# Side-chain swaps in a nanobody designed against a monooxygenase

The target is an antibiotic biosynthesis monooxygenase from Hyphomonadaceae.

Target sequence: MIGVTAKLEIQDGKQEEFEAIAKELVAKVNANEEGCLMYQLFKTQNSKTSYVFMEQYNSIDAIITHGKTEYFQAAQQKLGGCLAGAPVIEMHDLIG

Starting nanobody, numbered sequentially along the chain: EVQLVESGGRLVRTGGSLRLSCAASGLTVSLYDMSWFRQAPGKEREVVADITAIIGFPWHADFVKGRFTISRDNAKNTVYLQMNSLKPEDTAVYYCARRHPTDPTKGDHWGQGTQVTVSS

Computed backbone of the complex, before any changes:
Amino acid sequence: MIGVTAKLEIQDGKQEEFEAIAKELVAKVNANEEGCLMYQLFKTQNSKTSYVFMEQYNSIDAIITHGKTEYFQAAQQKLGGCLAGAPVIEMHDLIG
Amino acid sequence: EVQLVESGGRLVRTGGSLRLSCAASGLTVSLYDMSWFRQAPGKEREVVADITAIIGFPWHADFVKGRFTISRDNAKNTVYLQMNSLKPEDTAVYYCARRHPTDPTKGDHWGQGTQVTVSS
Repeated sequence: MIGVTAKLEIQDGKQEEFEAIAKELVAKVNANEEGCLMYQLFKTQNSKTSYVFMEQYNSIDAIITHGKTEYFQAAQQKLGGCLAGAPVIEMHDLIG
Repeated sequence: EVQLVESGGRLVRTGGSLRLSCAASGLTVSLYDMSWFRQAPGKEREVVADITAIIGFPWHADFVKGRFTISRDNAKNTVYLQMNSLKPEDTAVYYCARRHPTDPTKGDHWGQGTQVTVSS
């Protein structure tokens, strides 16, 4: 079990575009990826532009599979136009 | 010991193309966030492009977006920077780095750099 946090800073003024793309991605991940147990987008409290994806996978292979899906790659291209900086992605071991 | 070796930097004309390579040893490039930085004379080092661990999510700074592309080849343990439509302001020493895990503007292991010079 691997947890993933993907923290994203979004260009001011692009939050609506980002959320639309990201919500569609969330729906497709949850519908199609058996190896993904949780995939949800959060907007960071007290911030105009900070978001985090909180994700959980059965294995490294499930993460690799996620990255290779056509809908993730399409979303990645569109999301790149919304980012104010490089994503900060961390992986976490399940403890409890 | 971690070792990052950049190559491919040279003199090119404006509008030209160049591919930089970063061969790694002592680390597996697909398991870390990897970045290209550059430093022009008299300027601070700045991040140019980033590729994330595992899934390989690419990010490019706005000043190179559409012109530069980061990629990696896991079998060769190598990170690349494809540089198209080069401009004189792209003249810099380009560095490959293992990116700091929580600060995308910093690296924690660096190559020696490779010089790119773009003539007008």

None of these nanobodies has been made or assayed, so all structures and binding effects are predictions.

## 1. I55V

The CDR2 swap I55V is predicted to be roughly neutral. Isoleucine rests against target helix residues I63, G67 and F72. Valine, a carbon smaller, keeps G67 and F72 but no longer reaches I63, which suggests that this contact is dispensable. The starting design remains the baseline, the running best on which each variant is built.

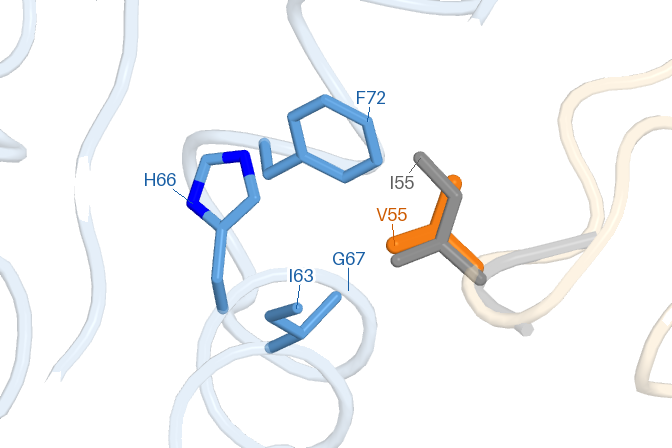
I55V near target I63, G67 and F72, with the old side chain gray, the new one orange and target residues blue. In every panel, a dashed line is a polar contact in that particular model; the discussion ignores those that don't recur across predictions.

## 2. T52D

T52D, also in CDR2, is predicted to weaken binding greatly. Threonine lies against target I89, a strand residue, whereas the aspartate variant cannot be placed reliably on the target. Burying a charge beside a hydrophobic side chain is probably costly, and the baseline keeps T52.

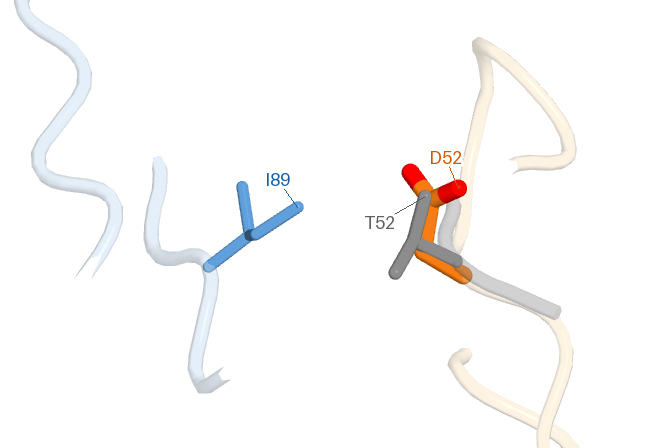
T52D beside target I89.

## 3. R99M

In CDR3, R99M is expected to reduce affinity sharply. Arginine donates a hydrogen bond to the backbone of target P87. Methionine is long and flexible but has no side-chain donor, which may explain why no dependable complex emerges.

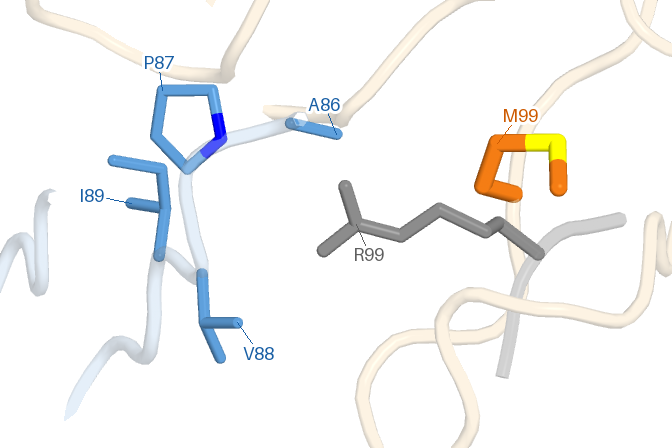
R99M with target A86, P87, V88 and I89.

## 4. R99K

R99K is predicted to be strongly deleterious. Lysine preserves the positive charge, yet the variant's binding mode is uncertain. Charge alone therefore seems insufficient, and the bond to the target P87 backbone may require the reach and geometry of arginine's guanidinium group.

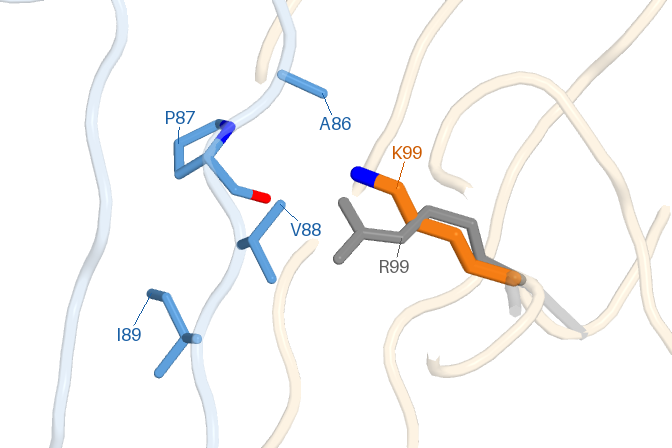
R99K laid onto the baseline pose, near target A86, P87, V88 and I89.

## 5. T52R

The swap T52R is predicted to weaken binding severely. A long, charged side chain replaces the compact threonine next to target I89, and the complex is no longer well defined. Since aspartate also fares badly, the site probably needs threonine's shape and partly nonpolar surface more than a charge of either sign.

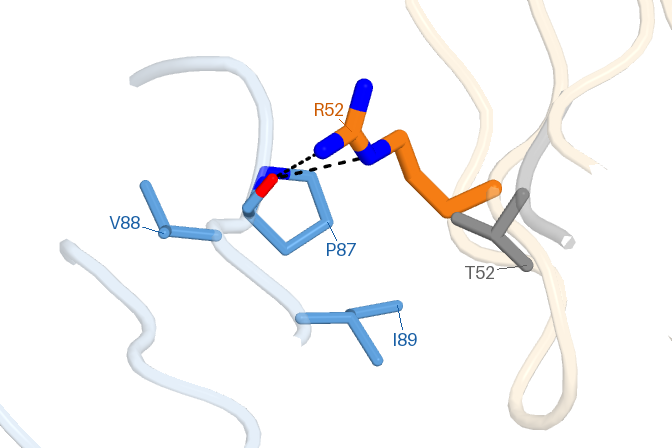
T52R with target P87, V88 and I89.

## 6. R99L

R99L is expected to reduce affinity substantially. Leucine's side chain cannot hydrogen-bond to the backbone of target P87, and the variant has no trustworthy placement. Together with methionine and lysine, it points to a specific need for arginine, which stays in the baseline.

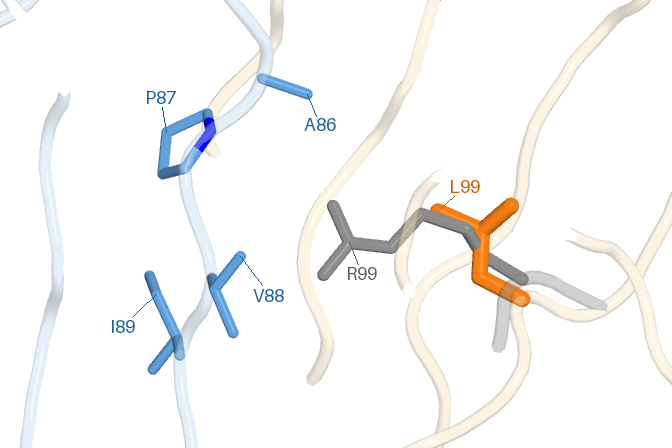
R99L superimposed on the baseline pose beside target A86, P87, V88 and I89.

## 7. T102S

The CDR3 swap T102S is predicted to be deleterious. Threonine sits against target E90, while the serine variant's contacts cannot be assigned with confidence. Serine retains the hydroxyl, so the missing methyl group may matter, either for packing or for holding the loop in shape. T102 is retained.

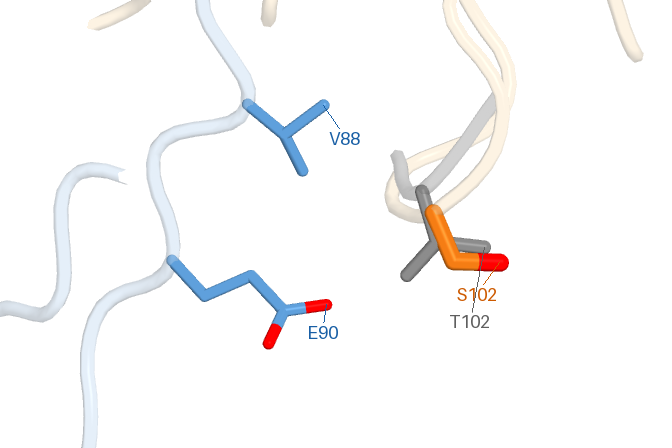
T102S near target V88 and E90.

## 8. W59V

W59V, in CDR2, is predicted to weaken binding. Tryptophan covers target loop residues L83, G85, A86 and P87 and hydrogen-bonds to the G85 backbone. Valine offers neither the broad ring nor its donor, a plausible reason why the variant lacks a clear binding mode.

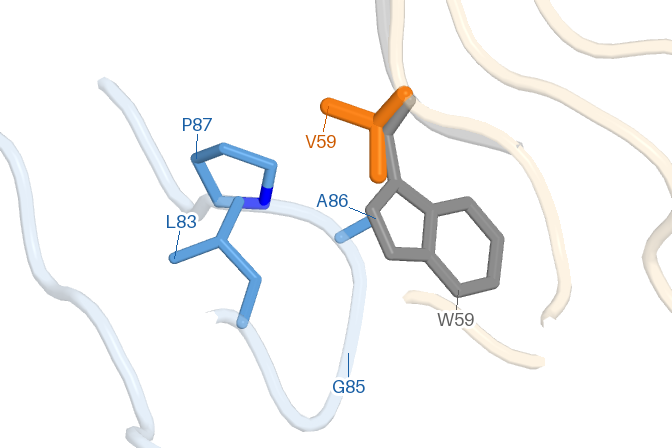
W59V laid onto the baseline pose, with target L83, G85, A86 and P87.

## 9. D50F

The CDR2 swap D50F is predicted to be highly deleterious. Aspartate lies against target A86, and with phenylalanine the nanobody's position becomes uncertain. A neighbouring alanine might seem to invite a hydrophobic partner, but the ring may be too bulky for the space.

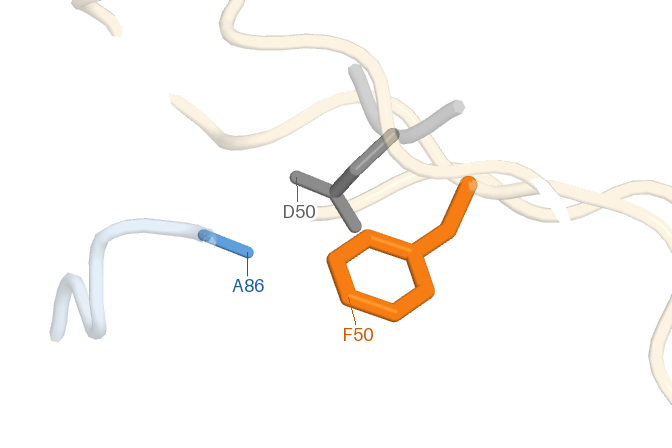
D50F beside target A86.

## 10. F57L

F57L, in CDR2, is expected to reduce affinity greatly. Phenylalanine spans target helix residue Q76 and loop residues L83 and P87. Leucine is also hydrophobic but yields no reliable complex, suggesting that the ring's size and flat shape matter.

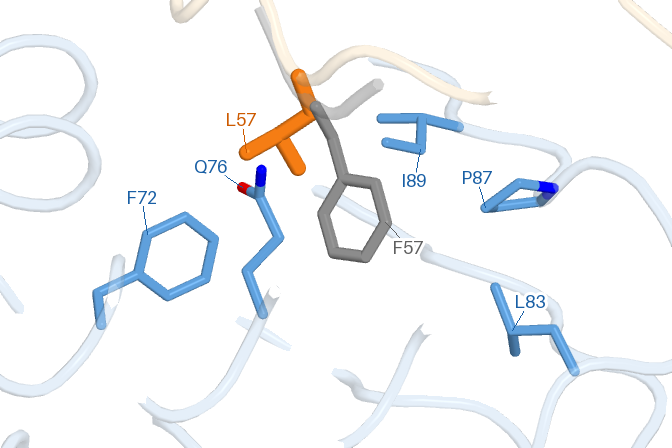
F57L among target F72, Q76, L83, P87 and I89.

## 11. D50I

D50I is predicted to weaken binding sharply. Whether isoleucine preserves the contact with target A86 is unclear, because the modelled arrangement is doubtful. Both hydrophobic replacements are costly, so aspartate's polarity, its small size or both may be needed. The baseline keeps D50.

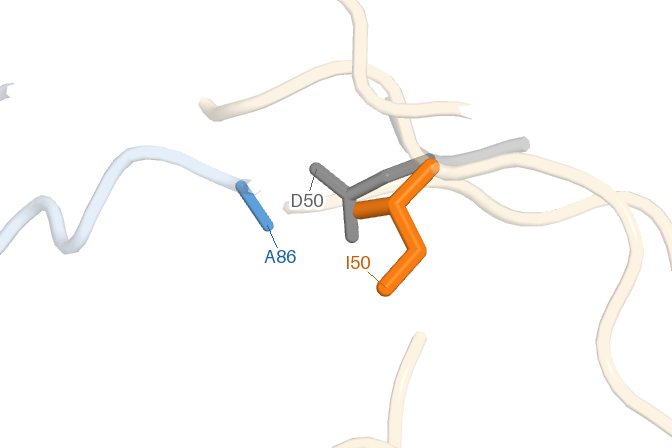
D50I next to target A86.

## 12. F57T

The swap F57T is predicted to be strongly deleterious. Threonine is short and branched, and probably cannot bridge target Q76, L83 and P87 as phenylalanine does. The variant finds no convincing position on the target.

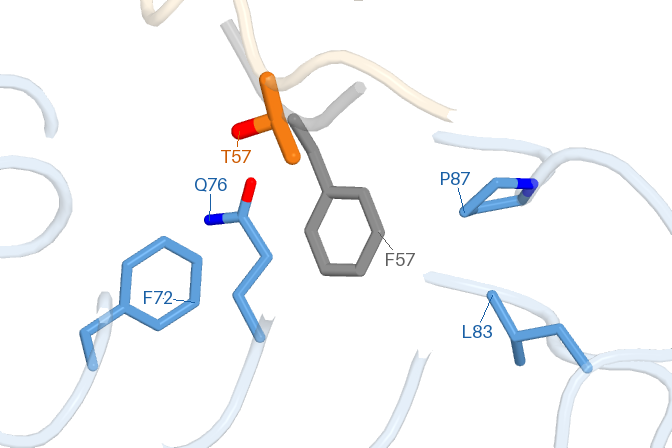
F57T with target F72, Q76, L83 and P87.

## 13. W59G

W59G is expected to reduce affinity. Glycine removes the whole side chain that covers target L83, G85, A86 and P87, and the complex is poorly defined. As with valine, lost coverage of this loop is the likely cause, and W59 stays.

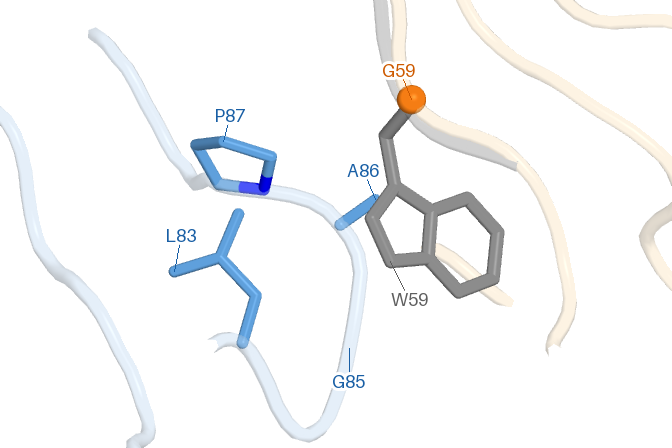
W59G superimposed on the baseline pose near target L83, G85, A86 and P87.

## 14. F57N

F57N is predicted to weaken binding severely. A small polar amide replaces the ring that meets target Q76, L83 and P87, leaving the binding mode unresolved. Asparagine presumably makes a poor partner for the nonpolar leucine and proline. The baseline is still the starting design.

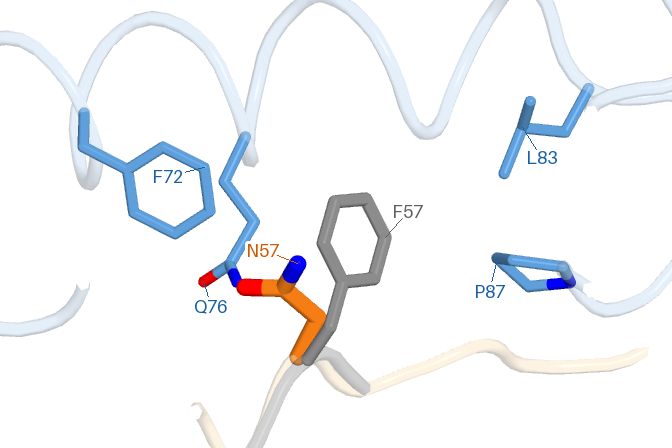
F57N laid onto the baseline pose, with target F72, Q76, L83 and P87.

## 15. P101V

In CDR3, P101V is predicted to strengthen binding. Proline only grazes target strand residues V88, I89 and E90, whereas valine settles against E90. The gain may come from this closer packing, from releasing proline's constraint on the backbone, or from both. This variant becomes the baseline.

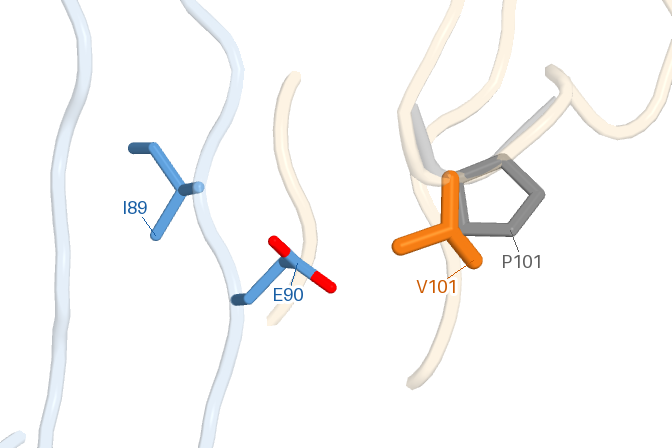
P101V beside target I89 and E90.

## 16. T52D with V101 present

On the new baseline, T52D is again expected to reduce affinity greatly. Threonine contacts target I89, and aspartate once more leaves the complex uncertain. V101 does not offset the apparent cost of a charge here, so T52 is kept.

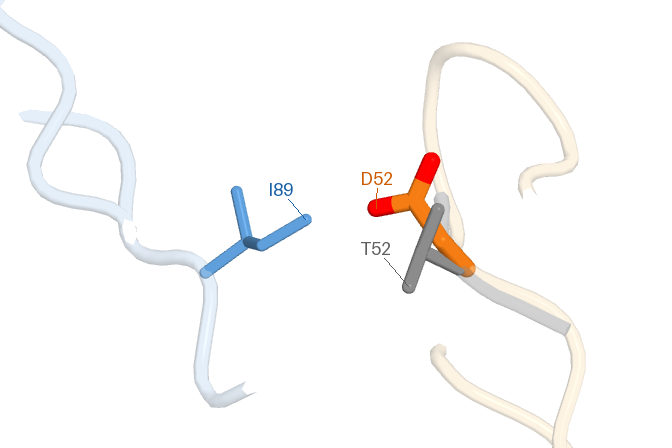
T52D shown with target I89.

## 17. P58I

The CDR2 swap P58I is predicted to be strongly beneficial. Proline rests against target Q76, whereas isoleucine hydrogen-bonds to that residue through its own backbone. Replacing proline frees a backbone NH and allows other conformations, so the benefit may owe more to the main chain than to the new side chain.

Other contacts shift as well. Binder F57 gains packing against target G80, and binder framework residue D62 forms a hydrogen bond to target Q11. Meanwhile, binder W59 loses its bond to the target G85 backbone and its contact with target P87, and binder K65 comes close to the like-charged target K14. The gains appear to outweigh these costs, and I58 joins V101 in the baseline.

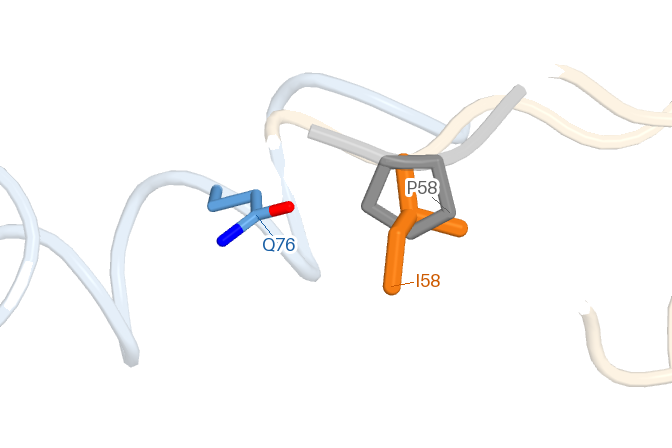
P58I next to target Q76.

## 18. F57M

F57M is predicted to weaken binding. In the baseline, phenylalanine contacts target Q76, L79, G80, L83 and P87. Methionine keeps Q76 and P87, reaches target L8 and bonds to Q76 through its own backbone, but gives up L79, G80 and L83.

The bond from binder D62 to target Q11 and the packing of binder T102 against target V88 also disappear, although binder K65 is no longer close to target K14. A flexible chain seems to fill this site less well than the ring, and F57 is retained.

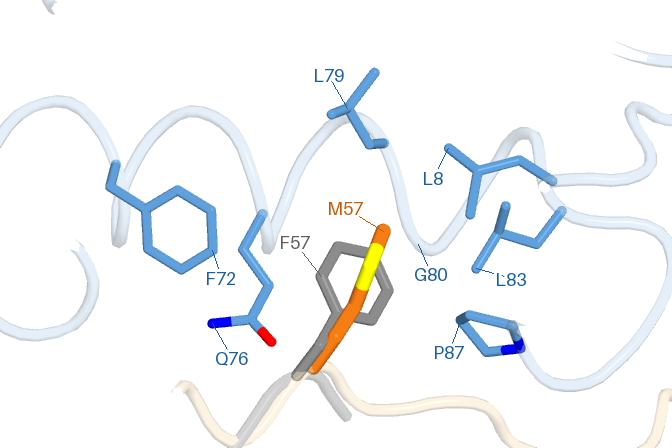
F57M among target L8, Q76, L79, G80, L83 and P87.

## 19. I55L

I55L is expected to reduce affinity. Leucine keeps target I63 but exchanges G67 and F72 for H66. Binder F57 also loses target G80, while the like-charge pairing of binder K65 and target K14 is relieved. Valine keeps G67 and F72 and is roughly neutral in the starting design, so branching at the β-carbon may be what suits this patch. The baseline keeps I55.

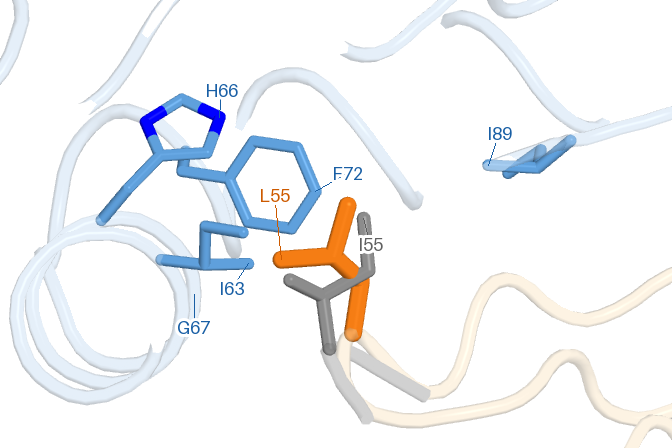
I55L with target I63, H66, G67, F72 and I89.

## The resulting design and the target's preferences

The best design carries P58I and P101V. Together they are expected to enhance affinity greatly over the starting nanobody, and the interface is modelled with confidence.

Final sequence: EVQLVESGGRLVRTGGSLRLSCAASGLTVSLYDMSWFRQAPGKEREVVADITAIIGFIWHADFVKGRFTISRDNAKNTVYLQMNSLKPEDTAVYYCARRHVTDPTKGDHWGQGTQVTVSS

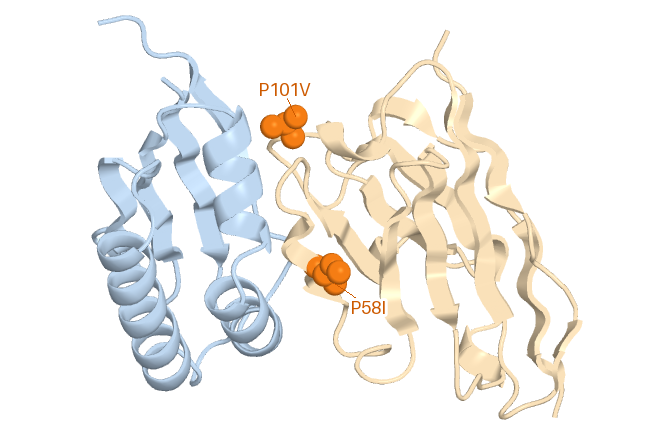
The final complex, with the target pale blue, the binder pale orange and the side chains from P58I and P101V as orange spheres.

The predictions favor a binder whose CDR2 lays closely fitting, mostly nonpolar side chains across the target's helices and its L83–P87 loop. Binder position 57 prefers phenylalanine to every smaller or more flexible residue tried, and position 59 prefers the broad ring of tryptophan. Position 55 accepts a β-branched isoleucine or valine against target G67 and F72. The favored polar residues are similarly specific: aspartate at 50 beside target A86, threonine at 52 against target I89, threonine at 102, and arginine at 99 for its bond to the target P87 backbone.

Both predicted gains come from replacing binder prolines, with isoleucine at 58 allowing a backbone bond to target Q76 and valine at 101 packing against target E90. The predictions argue against a charge at 52, large hydrophobic residues at 50, leucine at 55, serine at 102 and loss of the aromatic rings at 57 or 59. At 99, even lysine is expected to be a poor substitute for arginine.